Side-chain changes at a nanobody interface with a Moritella DUF3630 family protein

The site on this target, a DUF3630 family protein from Moritella, poses a problem of mixed chemistry. Two helical stretches expose nonpolar side chains, while acidic and basic residues lie close by, some on an adjoining loop. A binder has to shield the greasy surface from water without stranding a charge or crowding its own fold.

Target sequence: MNTVESVINEIMFIAISRPDAIDITVEYSGVSDSLSVKVMPRGFDYINTTTESYEAAILYRTDVWLNEPGPMQTALEAKSKILELMATSVNVGVAA

Starting nanobody: QVQLVESGGGLVQAGGSLRLSCAASGYTDSIYAMGWYRQAPGKERELVAGISTRDGRTYYADSVKGRFTISRDNAKNTVYLQMNSLKPEDTAVYYCAALVNLDGFEIYWGQGTQVTVSS

Predicted complex (target, then binder):
Amino acid sequence: MNTVESVINEIMFIAISRPDAIDITVEYSGVSDSLSVKVMPRGFDYINTTTESYEAAILYRTDVWLNEPGPMQTALEAKSKILELMATSVNVGVAA
Amino acid sequence: QVQLVESGGGLVQAGGSLRLSCAASGYTDSIYAMGWYRQAPGKERELVAGISTRDGRTYYADSVKGRFTISRDNAKNTVYLQMNSLKPEDTAVYYCAALVNLDGFEIYWGQGTQVTVSS
């Protein structure tokens, strides 16, 4: 892995796989020059929730600030955590 | 030990077409996504297109959207990249990639196939 862009491309590729138990959202903002990564349980009810319940349900969230120092470390941590959550979800969801 | 073997690269004139193939072998039931990356000289490897083996959803980089089409033959564990309206900036080594869960999720890479688009 040589650049933060390379790691971001890998995160996008991982998100394409659409694991059964989680929803991975990746969003770029040109205003803040940042990449937002959020992982939620698949099937979360966004209609019948409160702010408190929504925040408690987030499995992982981070922002990769491309215009600041340290985006590589943040991107690598995000990739690692997403893969961990995918593995945990697959093991629970594929018990039979 | 997933193996990915690319084919179909070559030299083509601008405006032409090529079709890349990537055949996967070994532990293919553990593959969650397949796709194509490319790396031009002096540049980083970039994701060009991907396809989920779970529901067939596809992704394309903006630079290739409308010109490239990814598809998969489930029976042969093979993914294809149809590249139309090729431009000199598409010149790169194209790598097949697979997201595989054997003992944790990892991305596996093929050896690469050269695509050269002359003007």
């Amino acid at each position: 892995m040589n650049t933060v862009e390379s790691v971001i491309n890998e995160i996008m590729f991982i998100a394409i796989s659409r694991p059964d138990a989680i929803d991975i959202t990746v969003e770029y903002s040109g205003v803040s020059d940042s990449l937002s990564v959020k992982v939620m349980p698949r099937g979360f009810d966004y209609i019948n929730t409160t702010t408190e319940s929504y925040e408690a349900a987030i499995l992982y969230r981070t922002d990769v600030w491309l215009n600041e120092p340290g985006p590589m470390q943040t991107a690598l941590e995000a990739k690692s955590k997403i893969l961990e959550l995918m593995a945990t979800s697959v093991n629970v969801g594929v018990a039979a | 030990q997933v193996q990915l073997v690319e084919s179909g690269g070559g030299l083509v004139q601008a405006g032409g077409s090529l079709r890349l193939s990537c055949a996967a072998s070994g532990y293919t039931d553990s593959i969650y996504a397949m796709g194509w990356y490319r790396q031009a000289p002096g540049k980083e490897r970039e994701l060009v297109a991907g396809i989920s083996t779970r529901d067939g959803r596809t992704y394309y980089a903006d630079s290739v959207k409308g010109r490239f089409t990814i598809s998969r033959d489930n029976a042969k564990n093979t993914v294809y990249l149809q590249m139309n309206s090729l431009k000199p900036e598409d010149t790169a080594v194209y790598y097949c990639a697979a997201l595989v869960n054997l003992d944790g999720f990892e991305i596996y890479w093929g050896q690469g196939t050269q695509v050269t688009v002359s003007s």

Numbering is sequential along each chain, rather than by an antibody scheme. All structures and binding changes here are computed, not measured, and come from a model's assessment of each variant's predicted interface. Mutations are always in the binder, and each variant is compared with its parent, the best design up to that point.

(1) Two CDR2 mutations are combined, S to K at position 52 and R to S at position 54. S52 hydrogen-bonds to the backbone of target S17, and R54 forms a salt bridge with target D20. The variant is expected to be a weaker binder, and the starting design remains the parent. No reliable pose emerges. Serine is too short and lacks the charge to replace the salt bridge, while lysine may fit poorly in a compact polar contact.

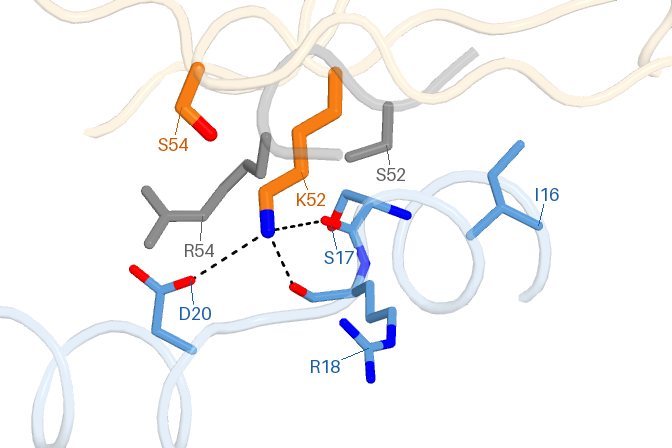
S to K at position 52 and R to S at position 54 near target S17, R18 and D20, with old side chains gray, new ones orange and target residues blue. Each close-up shows one of several predicted models, with close polar atoms joined by dashes; the discussion ignores those that don't recur across predictions.

(2) This variant changes Y to R at position 32 in CDR1 and I to P at position 107 in CDR3. Y32 rests against target V90, and I107 against target E10, F13 and I14. A much weaker binder is expected. The complex cannot be placed with confidence, perhaps because arginine brings charge to a nonpolar patch and proline constrains the CDR3 backbone.

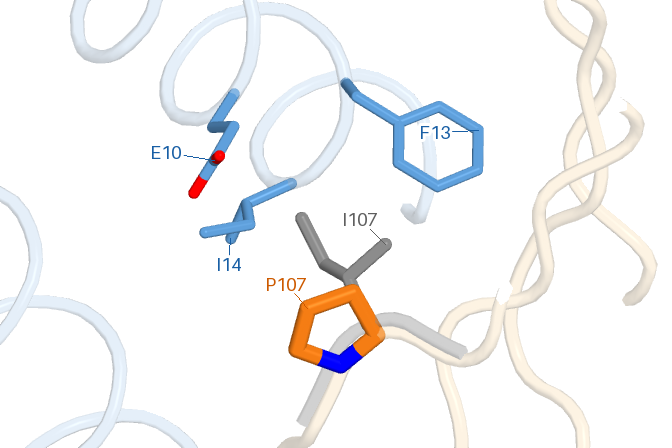
I to P at position 107, overlaid on the parent's pose, with target E10, F13 and I14.

(3) The mutations are G to S at position 50 and F to I at position 105. G50 only grazes target I16, whereas F105 lies across target L83, M86, A87 and V90. The result is expected to be a much weaker binder, with no dependable pose. Isoleucine is hydrophobic but may cover that patch less well than a flat ring, and position 50 may have little room for a side chain.

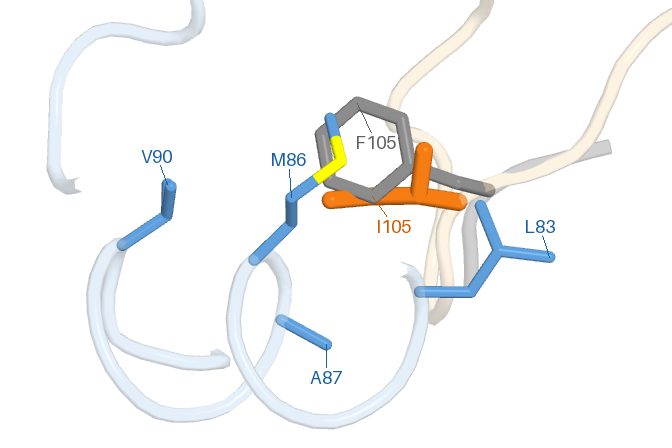
F to I at position 105, with target L83, M86, A87 and V90.

(4) Next come Y to S at position 32 and D to S at position 55. Y32 contacts target V90, and D55 pairs with the charge of target R18. This variant is expected to bind much more weakly. Its placement is uncertain, and the serines plausibly give up both nonpolar cover and a salt bridge.

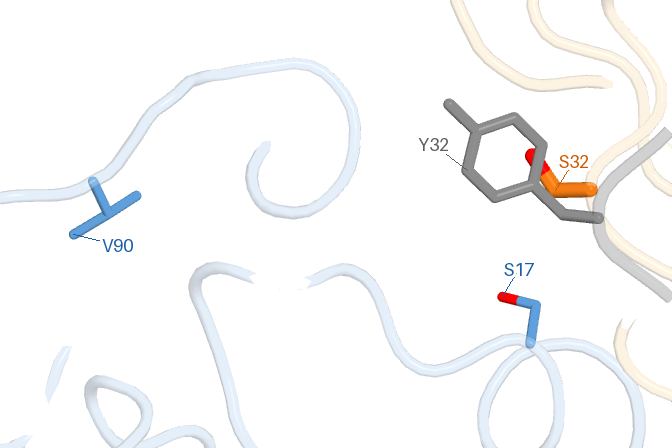
Y to S at position 32, with target S17 and V90.

(5) Within CDR3, A to W at position 98 accompanies F to K at position 105. A98 brushes target F13, and F105 covers the target patch from L83 to V90. The expectation is a much weaker binder. The model finds no convincing arrangement. Lysine would be costly to bury on that patch, though the bulky tryptophan could also contribute.

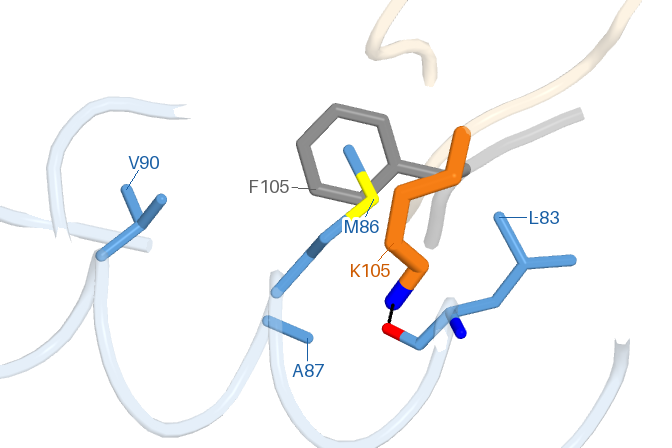
F to K at position 105, with target L83, M86, A87 and V90.

(6) The changes are Y to W at position 59 and A to H at position 98. Y59 lies on target M12 and I16, while A98 has only its light contact with target F13. This variant is expected to be a stronger binder and becomes the parent. W59 sits on target I16, H98 still just brushes F13, and the binder's L99 now reaches F13 too. The larger ring may cover I16 better, or histidine may reposition CDR3, but their effects cannot be separated.

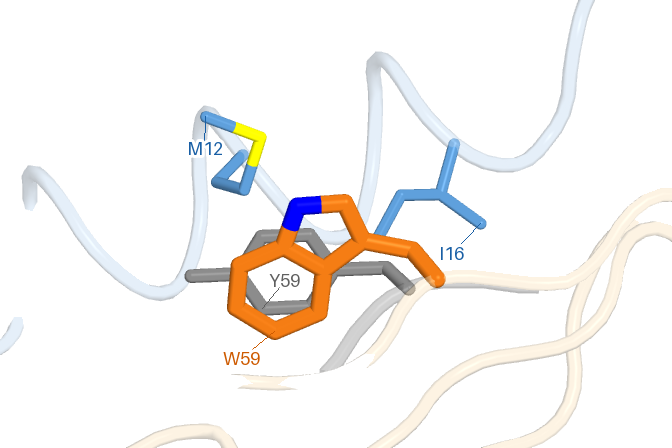
Y to W at position 59, with target M12 and I16.

(7) Here G to L at position 35 is paired with F to Y at position 105. G35 lies at the edge of contact with target F13, and F105 occupies the target's L83 to V90 patch. A much weaker binder is expected, and no pose is well supported. Leucine may fill space that F13 needs, and tyrosine's hydroxyl may be hard to accommodate against nonpolar residues.

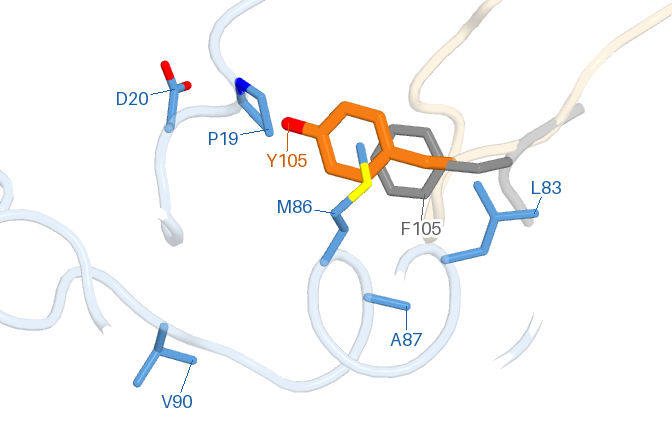
F to Y at position 105, with target L83, M86, A87 and V90.

(8) Both mutations fall in CDR1, A to S at position 33 and G to R at position 35. A33 nestles against target F13 and S17, and G35 skims F13. The variant is expected to be a much weaker binder. No trustworthy complex forms in the model, possibly because a long, charged side chain intrudes where the parent leaves room for the target's ring.

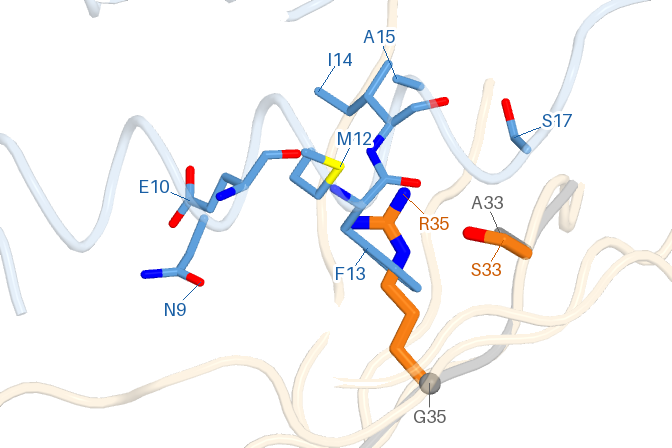
A to S at position 33 and G to R at position 35, overlaid on the parent's pose, with target F13 and S17.

(9) G to T at position 35 comes with S to E at position 52. G35 borders target F13, and S52 holds the backbone of target S17. This pair is expected to give a weaker binder. The nanobody docks differently: E52 hydrogen-bonds to target S80 and contacts L83, while T35 grazes target A87. The shift suggests that the original arrangement cannot accommodate one or both larger side chains.

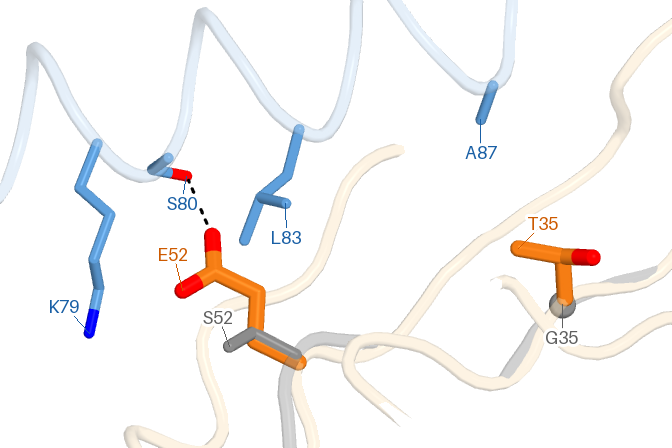
S to E at position 52 and G to T at position 35, with the parent overlaid on the new pose near target S80, L83 and A87.

(10) This variant carries S to K at position 52 and W to Y at position 59. S52 bonds to the backbone of target S17, and W59 rests on target I16. It is expected to be a much weaker binder, and its pose is unresolved. Tyrosine at 59 is compatible with the starting pose, so lysine is the likelier cause of the disruption, although the smaller ring may add to it.

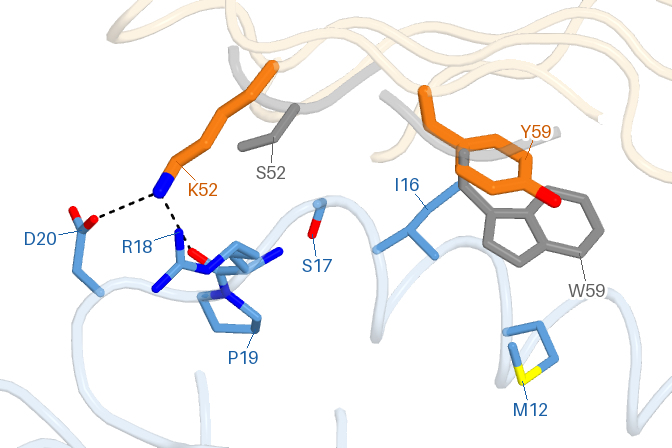
S to K at position 52 and W to Y at position 59, with target M12, I16, S17 and R18.

(11) The mutations are G to L at position 50 and I to V at position 107. G50 is in marginal contact with target I16, and I107 meets target E10, F13 and I14. Binding is expected to be much weaker, with no reliable geometry. Valine removes just one methylene, so crowding by leucine seems the more plausible explanation, though neither is tested alone.

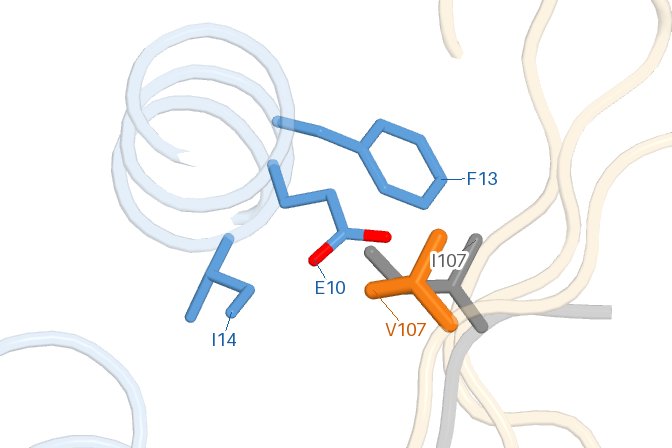
I to V at position 107, with target E10, F13 and I14.

(12) Y to W at position 32 is combined with R to F at position 57. In this parent Y32 only skims target S17 and V90, while R57 lies against target R18, which shares its positive charge. A stronger binder is expected, and the variant becomes the parent. W32 spans target P19, M86 and V90, and F57 lies on target I16 and R18. Broader nonpolar cover and relief of charge repulsion may both contribute.

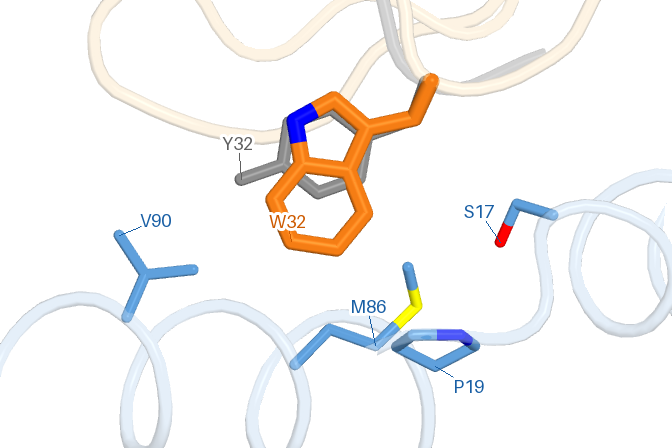
Y to W at position 32, with target S17, P19, M86 and V90.

(13) The changes are S to K at position 52 and F to R at position 57. S52 hydrogen-bonds to the backbone of target S17, and F57 covers target I16 and R18. The outcome is expected to be a much weaker binder. K52 bonds to the backbone of target R18, but both new side chains put positive charge near that arginine. The binder's A33, L47 and D55 also lose packing. Repulsion and these losses probably outweigh the new contacts made by binder W32 and W109.

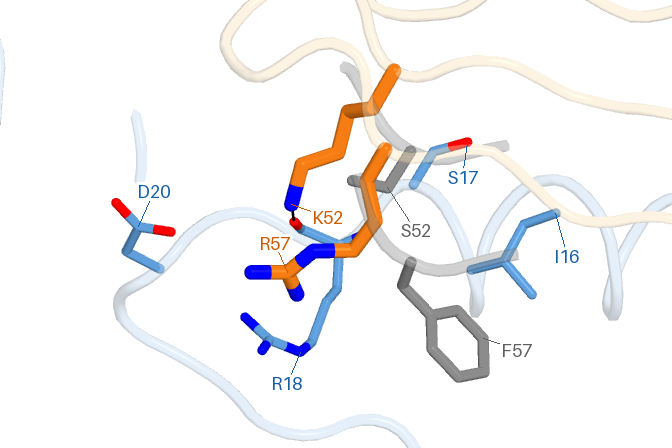
S to K at position 52 and F to R at position 57, with target I16, S17, R18 and D20.

(14) F to D at position 57 joins F to M at position 105. The first ring contacts target I16 and R18, and the second target L83, M86, A87 and V90. This variant is expected to be a much weaker binder. D57 forms a salt bridge with target R18 but leaves I16, and M105 reaches only L83 and M86. Binder D55 loses its packing on R18, while W109 gains target E10. The new ion pair apparently cannot repay the lost nonpolar contact.

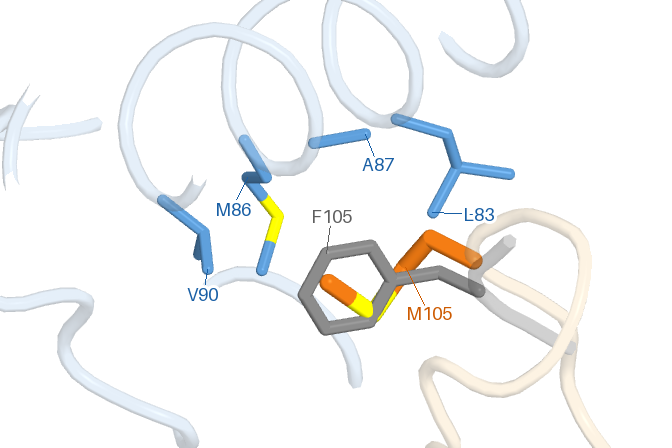
F to M at position 105, with target L83, M86, A87 and V90.

(15) In CDR2, G to E at position 50 is made alongside D to G at position 55. G50 sits just beside target I16, and D55 forms a salt bridge with target R18. A much weaker binder is expected. The model settles on no firm pose, conceivably because an acid is pushed into tight nonpolar surroundings while the partner of R18 is removed.

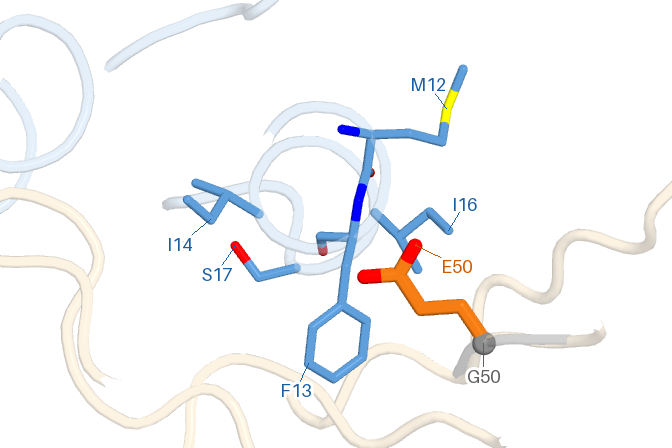
G to E at position 50, overlaid on the parent's pose, with target M12, F13 and I16.

(16) This variant has H to I at position 98 and I to H at position 107. H98 grazes target F13, and I107 here contacts target E10 and F13. It is expected to be a much weaker binder. I98 remains peripheral, H107 touches target E10, F13 and I14, and a backbone hydrogen bond to target N9 moves from binder L47 to R45. These contacts do not explain so large a drop, although histidine's polarity may suit the patch poorly.

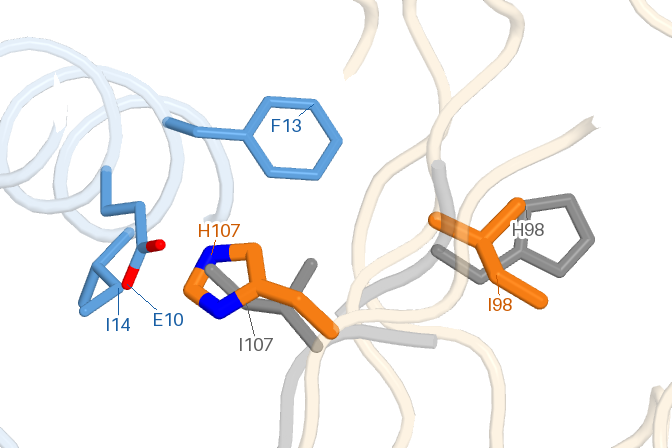
I to H at position 107 and H to I at position 98, with target E10, F13 and I14.

(17) The mutations are A to S at position 97 and I to D at position 107. Both original residues contact target F13, and I107 also meets target E10. The pair is expected to make a much weaker binder, for which no credible pose appears. Both changes add polarity around F13, and aspartate may also repel E10.

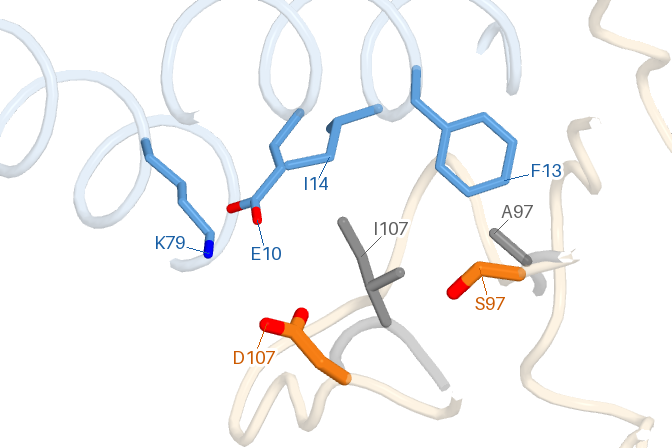
I to D at position 107 and A to S at position 97, overlaid on the parent's pose, with target E10, F13 and I14.

(18) I to L at position 51 is combined with N to F at position 101. I51 makes only glancing contact with target I16, as does N101 with target V90. The variant is expected to be a stronger binder and becomes the parent. L51 stays marginal, while F101 settles onto target A87 and V90. Extending nonpolar cover along this helix is the likelier reason, though a contribution from leucine cannot be excluded.

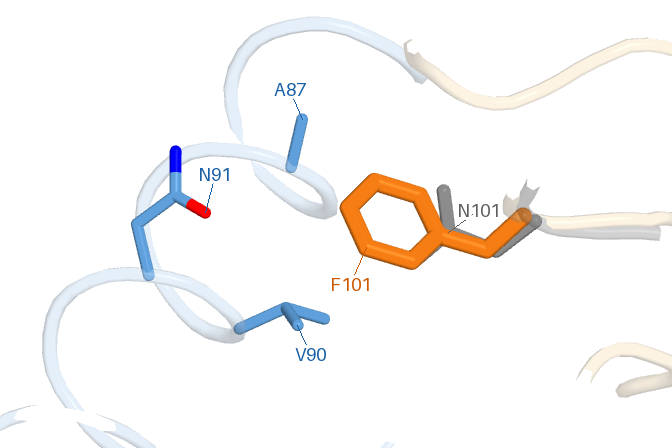
N to F at position 101, with target A87, V90 and N91.

(19) This variant introduces F to D at position 57 and A to I at position 97. F57 rests on target I16 and R18, and A97 on target F13. A much weaker binder is expected, so the parent is retained. D57 makes no consistent target contact. I97 still touches F13, but binder Y37 and I107 lose it, and hydrogen bonds around target N9 rearrange. The larger side chain may push its neighbors off F13, compounding the loss of the ring at 57.

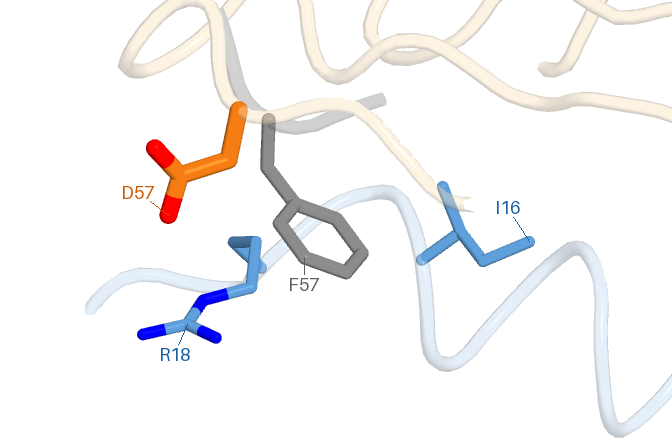
F to D at position 57, with target I16 and R18.

The best design overall is variant 18, which carries forward the mutations of variants 6 and 12 and so differs from the start at W32, L51, F57, W59, H98 and F101. It is expected to be a much stronger binder than the starting nanobody, although its predicted interface is only moderately confident.

Final nanobody: QVQLVESGGGLVQAGGSLRLSCAASGYTDSIWAMGWYRQAPGKERELVAGLSTRDGFTWYADSVKGRFTISRDNAKNTVYLQMNSLKPEDTAVYYCAHLVFLDGFEIYWGQGTQVTVSS

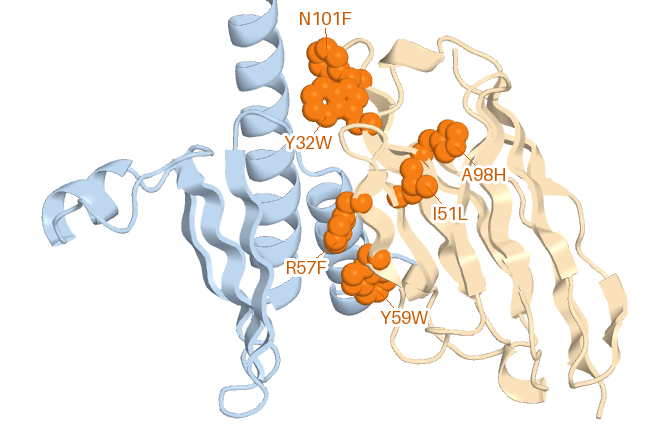
The whole final complex, with the target pale blue, the binder pale orange and side chains that differ from the start as orange spheres.

The predictions favor a close, largely nonpolar enclosure of target F13, formed by binder A33, Y37, L47, A97, L99 and I107. Around it they favor broad aromatic side chains: W32, F101 and F105 over the target helix from L83 to V90, and F57 and W59 on target I16. The binder's polar contacts are best kept, with Y37 and L47 hydrogen-bonding to target N9, S52 to the backbone of S17, and R54 and D55 pairing with target D20 and R18, respectively.

Because every variant carries two mutations, preferences at single positions remain inferences. With that caveat, the predictions argue against enlarging binder G35, G50, S52 or A97, and against replacing F105 or I107, even with similar residues. They also disfavor new positive charge beside target R18, and trading the ring at position 57 for an acid, even when that adds a salt bridge.